Mutating a nanobody against a DUF4440 domain-containing protein

The target, a DUF4440 domain-containing protein from Actinomycetes: MSDSDLQEIRDVVARIEHAQHGELVEEFVSLFRADAVWTTGHGKRLYGRDAIAEFTAGVLPGSTAEGTATYEVDRVLFLRPDVAAVTVRQQYRSRSGAETAAGAPMYVMTKEDGRWLLAANQNTIVVGSA

The starting nanobody, numbered sequentially along its chain: QVQLVESGGGLVQAGGSLRLSCAASGFTSRIVIMAWYRQAPGKEREWVAAISTEDGSTRYADSVKGRFTISRDNAKNTVYLQMNSLKPEDTAVYYCNVIVTLTPQPTALYWGQGTQVTVSA

This is the structural model for those sequences.
């Protein structure tokens, strides 16, 4: 695993954030493998990039009206030189800056033709207790 | 501006019934789950029931199964909690909660202000 692999993985996560902030459906979808699987934070399964694209087109436009999320890579575990499990901390903030939601997803990424892509996303809502 | 407004709380005798409502307005993101939580004095907030807006499936906490029914209005973002066979231990502030989804992530949770339910012996 090279320092460039770590930076590329961090760049994919940064592009997820950028696409969310800009409501960039095609840019977000382009980060996924064609056969990728996404389990949403509410438990919906999306099999394949076409399903991910359809879902994204239905939810991402207009989504920044209420707030945005930041994404921070927590840890990278290389399962193989070209396969990584990546833990991420998500913090959603309202437009006034209030922290309103948090997530702790795991992304499985693979290096395909020199590019790191999302193969599986398992999203997890962090439910706070009072 | 998003709003969740609960109503229908009150004082009821044990064995009685109440129906809670929660109206969701101002959401531009897709609401995917609507749920009820409750918090008794001195206790942590606990989940009561949830309904998926995508397929209509429902889930309940064990303590309320068979007594409470969650439902929603197909034409509105309004969720209901029918509470039957109420017990003093059901006394709590009941909160409406919605989960909206944003792509790529995260999902976001929004809470109402709560409505008091008091069940007297």
């Amino acid at each position: 695993m090279s320092d460039s692999d770590l930076q590329e993985i961090r760049d994919v996560v940064a592009r997820i954030e950028h696409a969310q902030h800009g409501e960039l459906v095609e840019e977000f979808v382009s980060l996924f493998r064609a056969d990728a699987v996404w389990t949403t934070g509410h438990g919906k399964r999306l099999y394949g990039r076409d399903a991910i694209a359809e879902f994204t087109a239905g939810v991402l436009p207009g989504s920044t009206a209420e707030g945005t999320a930041t994404y921070e890579v927590d840890r990278v575990l290389f399962l193989r030189p070209d396969v990584a499990a990546v833990t991420v901390r998500q913090q959603y903030r309202s437009r006034s800056g209030a922290e309103t939601a948090a997530g702790a997803p795991m992304y499985v990424m693979t290096k395909e033709d020199g590019r790191w892509l999302l193969a599986a996303n398992q999203n997890t809502i962090v439910v706070g207790s009072a | 501006q998003v709003q969740l407004v609960e109503s229908g709380g009150g004082l009821v005798q044990a064995g009685g019934s109440l129906r809670l409502s929660c109206a969701a307005s101002g959401f531009t993101s897709r609401i995917v789950i609507m749920a009820w939580y409750r918090q008794a004095p001195g206790k942590e907030r606990e989940w009561v029931a949830a309904i998926s807006t995508e397929d209509g499936s429902t889930r309940y906490a064990d303590s309320v199964k068979g007594r409470f029914t969650i439902s929603r209005d197909n034409a509105k973002n309004t969720v209901y909690l029918q509470m039957n066979s109420l017990k003093p231990e059901d006394t709590a502030v009941y909160y409406c909660n919605v989960i909206v989804t944003l792509t790529p992530q995260p999902t976001a949770l929004y809470w109402g202000q709560g409505t008091q339910v008091t069940v007297s012996a």

All structures and effects on binding here are computed, so they are plausible estimates and not measurements.

Step 1. Problem: R30L and V32N in the binder's CDR1 loop come together with L109D in CDR3. The starting design cannot be placed reliably on the target, so the old residues' partners are unknown. What does this reshuffling of charged and nonpolar groups do? Solution: Predicted binding is weaker, and the starting design remains the parent, the one on which the next mutation is made. The variant's placement is also uncertain, and no single mutation can be blamed.

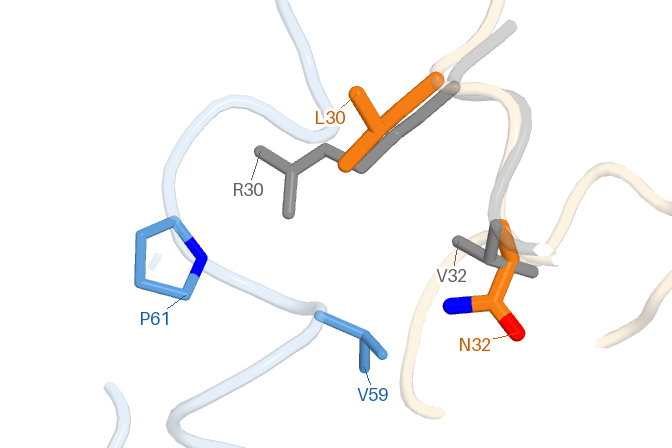
R30L and V32N near target Val59 and Pro61, with the old binder laid onto the new pose, old side chains in gray, new ones in orange and target residues in blue. In every panel, a dashed line is a polar contact in that particular model; only those that persist from model to model count as bonds in the text.

Step 2. Problem: P104R exchanges a rigid CDR3 proline, whose contacts are undefined, for a long, positively charged arginine. How does the design respond? Solution: The mutation is predicted to be damaging and is dropped. There is no dependable structure to explain why.

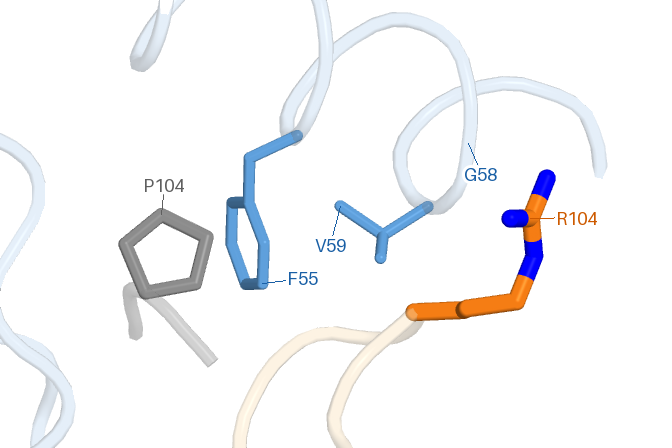
P104R with target Phe55, Gly58 and Val59, the old binder laid onto the new pose.

Step 3. Problem: Binder Tyr110, near the end of CDR3, has no assignable partner. What follows when Y110R trades its aromatic ring for a positive charge? Solution: Predicted binding weakens, so tyrosine stays. The complex remains too uncertain to suggest a cause.

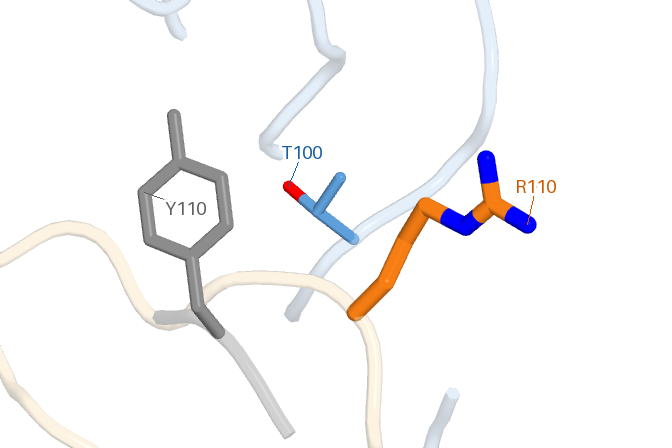
Y110R beside target Thr100, with the old binder superimposed on the new pose.

Step 4. Problem: R30Y makes the opposite trade in CDR1, replacing an arginine of unknown contacts with an aromatic residue. Does it help or hurt? Solution: It is predicted to be damaging, and the parent stands. No contacts can be trusted for the new ring either.

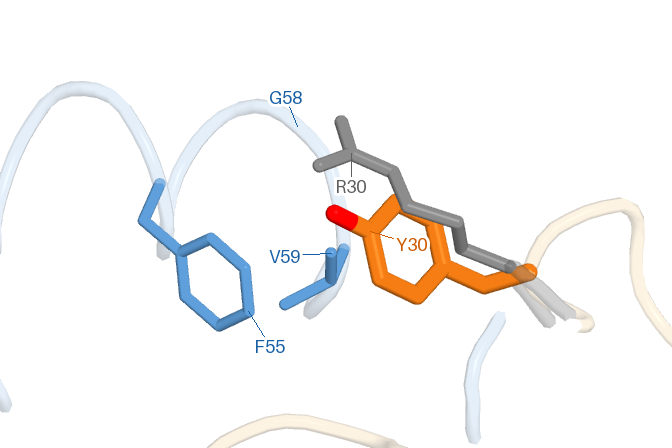
R30Y with target Phe55, Gly58 and Val59.

Step 5. Problem: L109Y swaps a CDR3 leucine, also without defined neighbours, for a larger side chain bearing a hydroxyl. What is the effect? Solution: Predicted binding is weaker than the parent's, and leucine is retained. How the two proteins meet is still unresolved, and so is the reason.

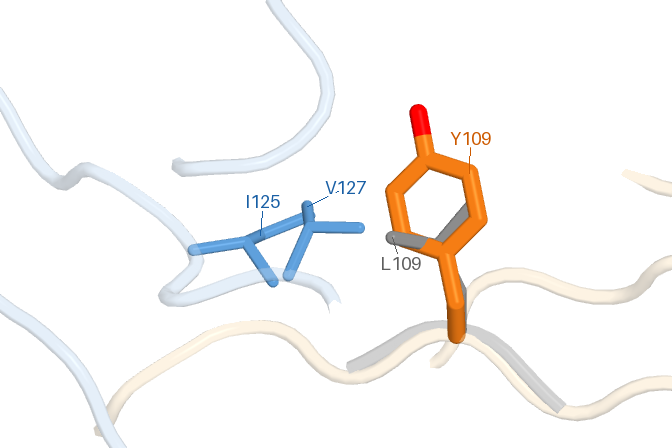
L109Y near target Ile125 and Val127, with the old binder overlaid on the new pose.

Step 6. Problem: E54G removes a negative charge from CDR2, while P104A and Q105D loosen CDR3 and add a negative charge there. None of the old residues has an established partner. How does the combination fare? Solution: Together they are predicted to be damaging, and all are discarded. The variant has no credible docking arrangement, and their effects cannot be separated.

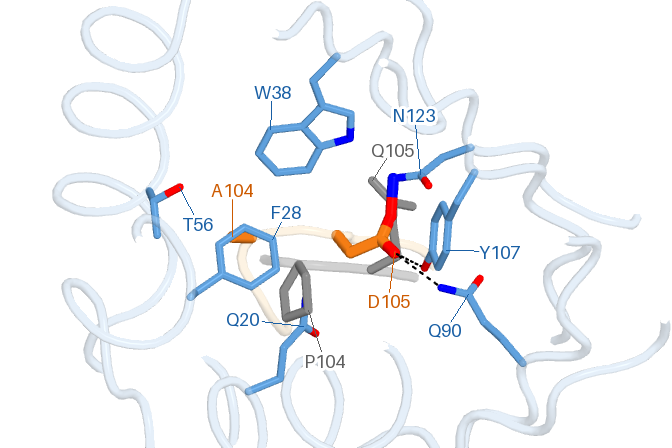
Q105D and P104A among target Gln20, Phe28, Trp38, Gln90 and Tyr107.

Step 7. Problem: S29D and R30Q make CDR1 more negative, and P104I puts a branched hydrophobic residue into CDR3, all at positions with undetermined contacts. Which way does the prediction move? Solution: Toward weaker binding, so the parent is unchanged. Without a reliable complex, the cause stays open.

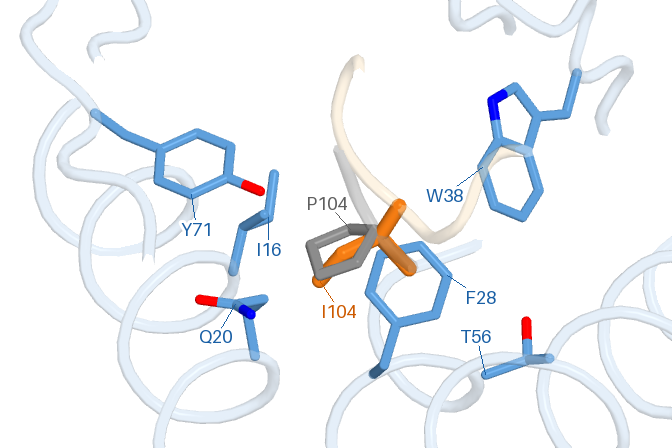
P104I among target Ile16, Gln20, Phe28, Trp38, Thr56 and Tyr71.

Step 8. Problem: P106L replaces the other CDR3 proline, likewise without known partners, with leucine. What comes of a freer backbone and a longer nonpolar side chain here? Solution: Predicted binding is far stronger, and this variant becomes the parent. The binder now takes a defined position, with its Leu106 against target Gln90, Tyr92 and Ala102. Leucine probably covers this patch better than proline can, and removing the ring may also let the loop adopt a shape that fits.

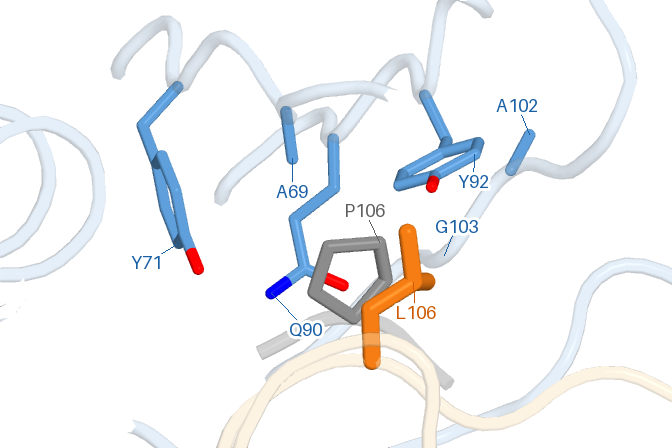
P106L with target Tyr71, Gln90, Tyr92 and Ala102.

Step 9. Problem: Binder Gln105 lies against target Phe28, Trp38 and Tyr71, with backbone hydrogen bonds to target Gln90 and Asn123. What does Q105L do in these aromatic surroundings? Solution: It is predicted to be tolerated, with no clear gain, so glutamine stays. Leucine keeps the same neighbours and backbone bonds, suggesting that the site accepts either side chain.

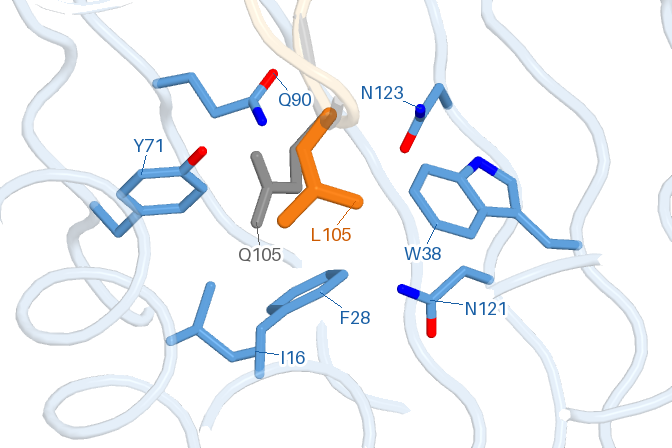
Q105L among target Phe28, Trp38, Tyr71, Gln90 and Asn123.

Step 10. Problem: Binder Thr107 rests on target Gly41 and Ile125. T107S removes a methyl group and keeps the hydroxyl. Does that matter? Solution: The modelled interface improves, and the mutation is carried forward. Serine touches the same residues, while binder Pro104 gains a backbone hydrogen bond to target Asn123. The smaller, unbranched side chain may let the loop settle more comfortably.

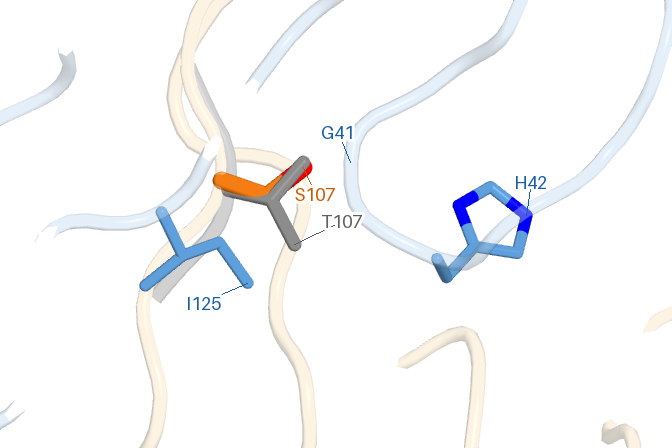
T107S beside target Gly41, His42 and Ile125.

Step 11. Problem: In this parent, binder Gln105 touches target Phe28, Trp38, Tyr71 and Tyr107, and hydrogen-bonds to target Asn121 and, through its backbone, Gln90. How does Q105D, shorter and charged, compare? Solution: Predicted binding is about the same, and the mutation is not kept. Aspartate still meets target Trp38 and Tyr71, with hydrogen bonds to Tyr71 and Tyr107 and backbone bonds to Gln90 and Asn123. Binder Glu54 reaches target Lys44, but binder Pro104 loses its backbone bond. New polar contacts plausibly offset the reduced packing.

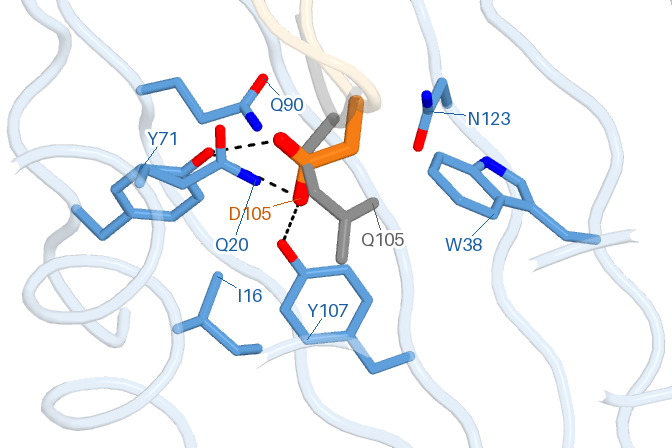
Q105D among target Trp38, Tyr71, Gln90, Tyr107 and Asn123.

Step 12. Problem: V32A and T103S trim binder residues that touch target His42 and Gln20, respectively, while Q105L replaces the glutamine lying among the target's aromatic rings. What is their joint effect? Solution: The combination is predicted to be advantageous and becomes the parent. Binder Ala32 still meets target His42, and binder Ser103 only grazes target Gln20, Val59, Ser63 and Tyr71. Binder Leu105 contacts target Gln20, Phe28, Trp38 and Tyr71, keeping the backbone bond to Gln90. Smaller side chains may ease the fit, but no mutation can be credited individually, and Q105L alone makes little difference in step 9.

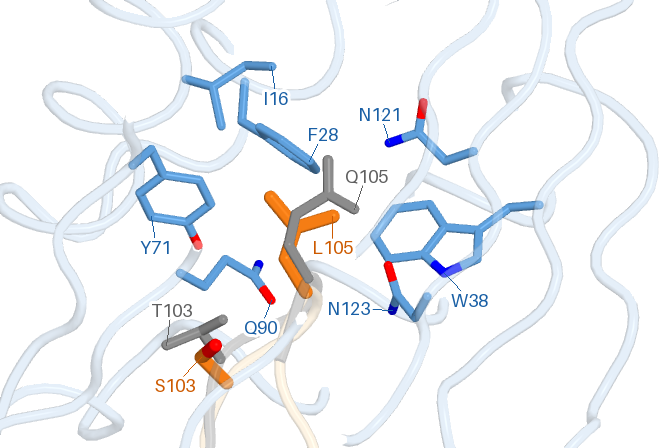
Q105L and T103S with target Phe28, Trp38, Tyr71 and Gln90.

Step 13. Problem: Binder Pro104 sits against target Trp38, Thr56, Val59 and Leu60, with its backbone bonded to target Asn123. What happens with P104A alone? Solution: The modelled interface deteriorates sharply, so proline stays. Alanine touches only target Phe28 and Trp38, the backbone bond disappears, and binder Leu105 loses target Gln20. Alanine probably reproduces neither the ring's fit nor its restraint on the loop.

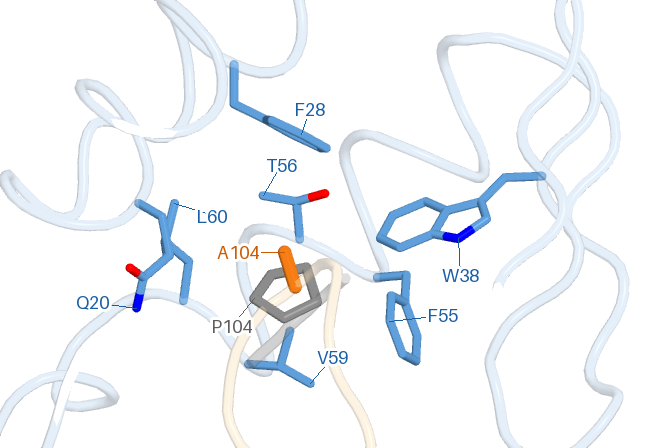
P104A with target Phe28, Trp38, Thr56, Val59 and Leu60.

Step 14. Problem: P104I presents a bulkier hydrophobic group to the patch that proline occupies, between target Trp38 and Leu60. How does it compare with the parent? Solution: Predicted binding is far weaker, and the mutation is rejected. Isoleucine keeps all of proline's packing partners and adds target Gln20 and Phe28, although the backbone bond goes and binder Leu105 again leaves target Gln20. The extent of contact does not explain the loss. Since smaller and larger replacements both suffer, proline's shape and backbone constraint are the likelier requirement.

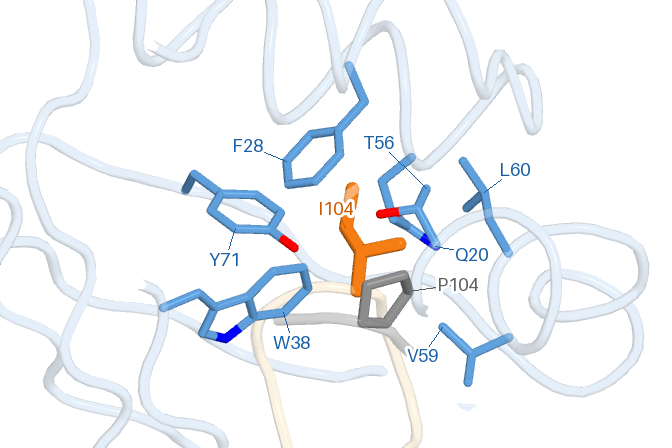
P104I with target Gln20, Phe28, Trp38, Thr56, Val59 and Leu60.

Step 15. Problem: L105G removes the binder side chain that touches target Gln20, Phe28, Trp38 and Tyr71. What is the result? Solution: Glycine is predicted to be tolerated, with too little change to displace the parent. The side-chain packing vanishes, but the backbone bond to target Gln90 survives. Binder Pro104 picks up target Phe28 and binder Glu54 packs against target Lys44, which may compensate. The proline also loses its bond to target Asn123, so that loss alone is unlikely to explain steps 13 and 14.

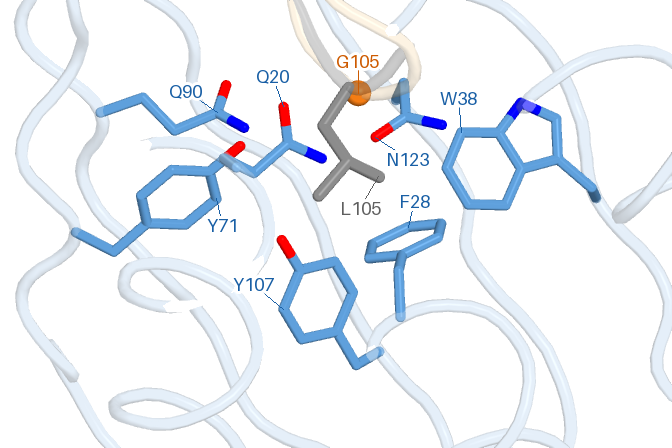
L105G among target Gln20, Phe28, Trp38, Tyr71 and Gln90.

The best design comes from step 12 and carries V32A, T103S, Q105L, P106L and T107S: QVQLVESGGGLVQAGGSLRLSCAASGFTSRIAIMAWYRQAPGKEREWVAAISTEDGSTRYADSVKGRFTISRDNAKNTVYLQMNSLKPEDTAVYYCNVIVTLSPLLSALYWGQGTQVTVSA

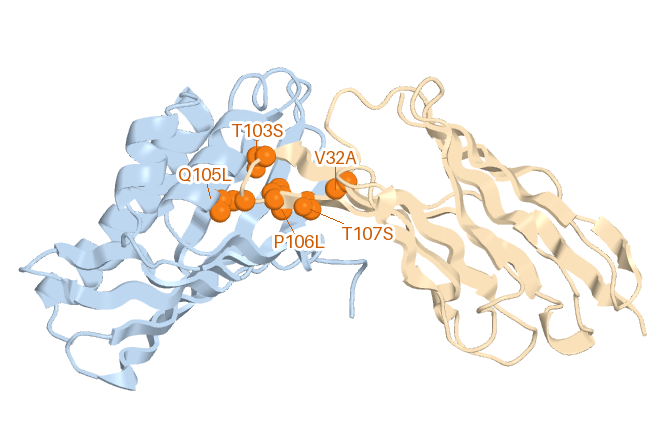
The whole final complex, with the target in pale blue, the binder in pale orange and the side chains that differ from the start as orange spheres.

Its predicted binding is far stronger than the starting design's, though the modelled interface is only moderately certain.

What does this target want from a binder? The predictions favor an interface carried by CDR3, with proline at binder position 104 against target Trp38, Thr56, Val59 and Leu60, and leucine at binder position 106 against target Gln90 and Tyr92. Between them, position 105 accepts glutamine, leucine, aspartate or glycine, all of which keep a backbone bond to target Gln90. A small serine is preferred to threonine at binder position 107, while Ala32 and Ser103 are supported only as part of a combination.

Around this core, binder Ala32, Ile33 and Ile99 meet target His42, binder Leu109 lies on target Ile125 and Val127, and binder Glu54 forms a salt bridge with target Lys44. Binder Arg30 hydrogen-bonds to the backbone of target Gly58. Single replacements of binder Arg30, Leu109 and Tyr110 are disfavored, although that evidence comes from uncertain complexes. Above all, the predictions argue against replacing the binder's Pro104, keeping its Pro106, or assuming that more contacts make a better fit.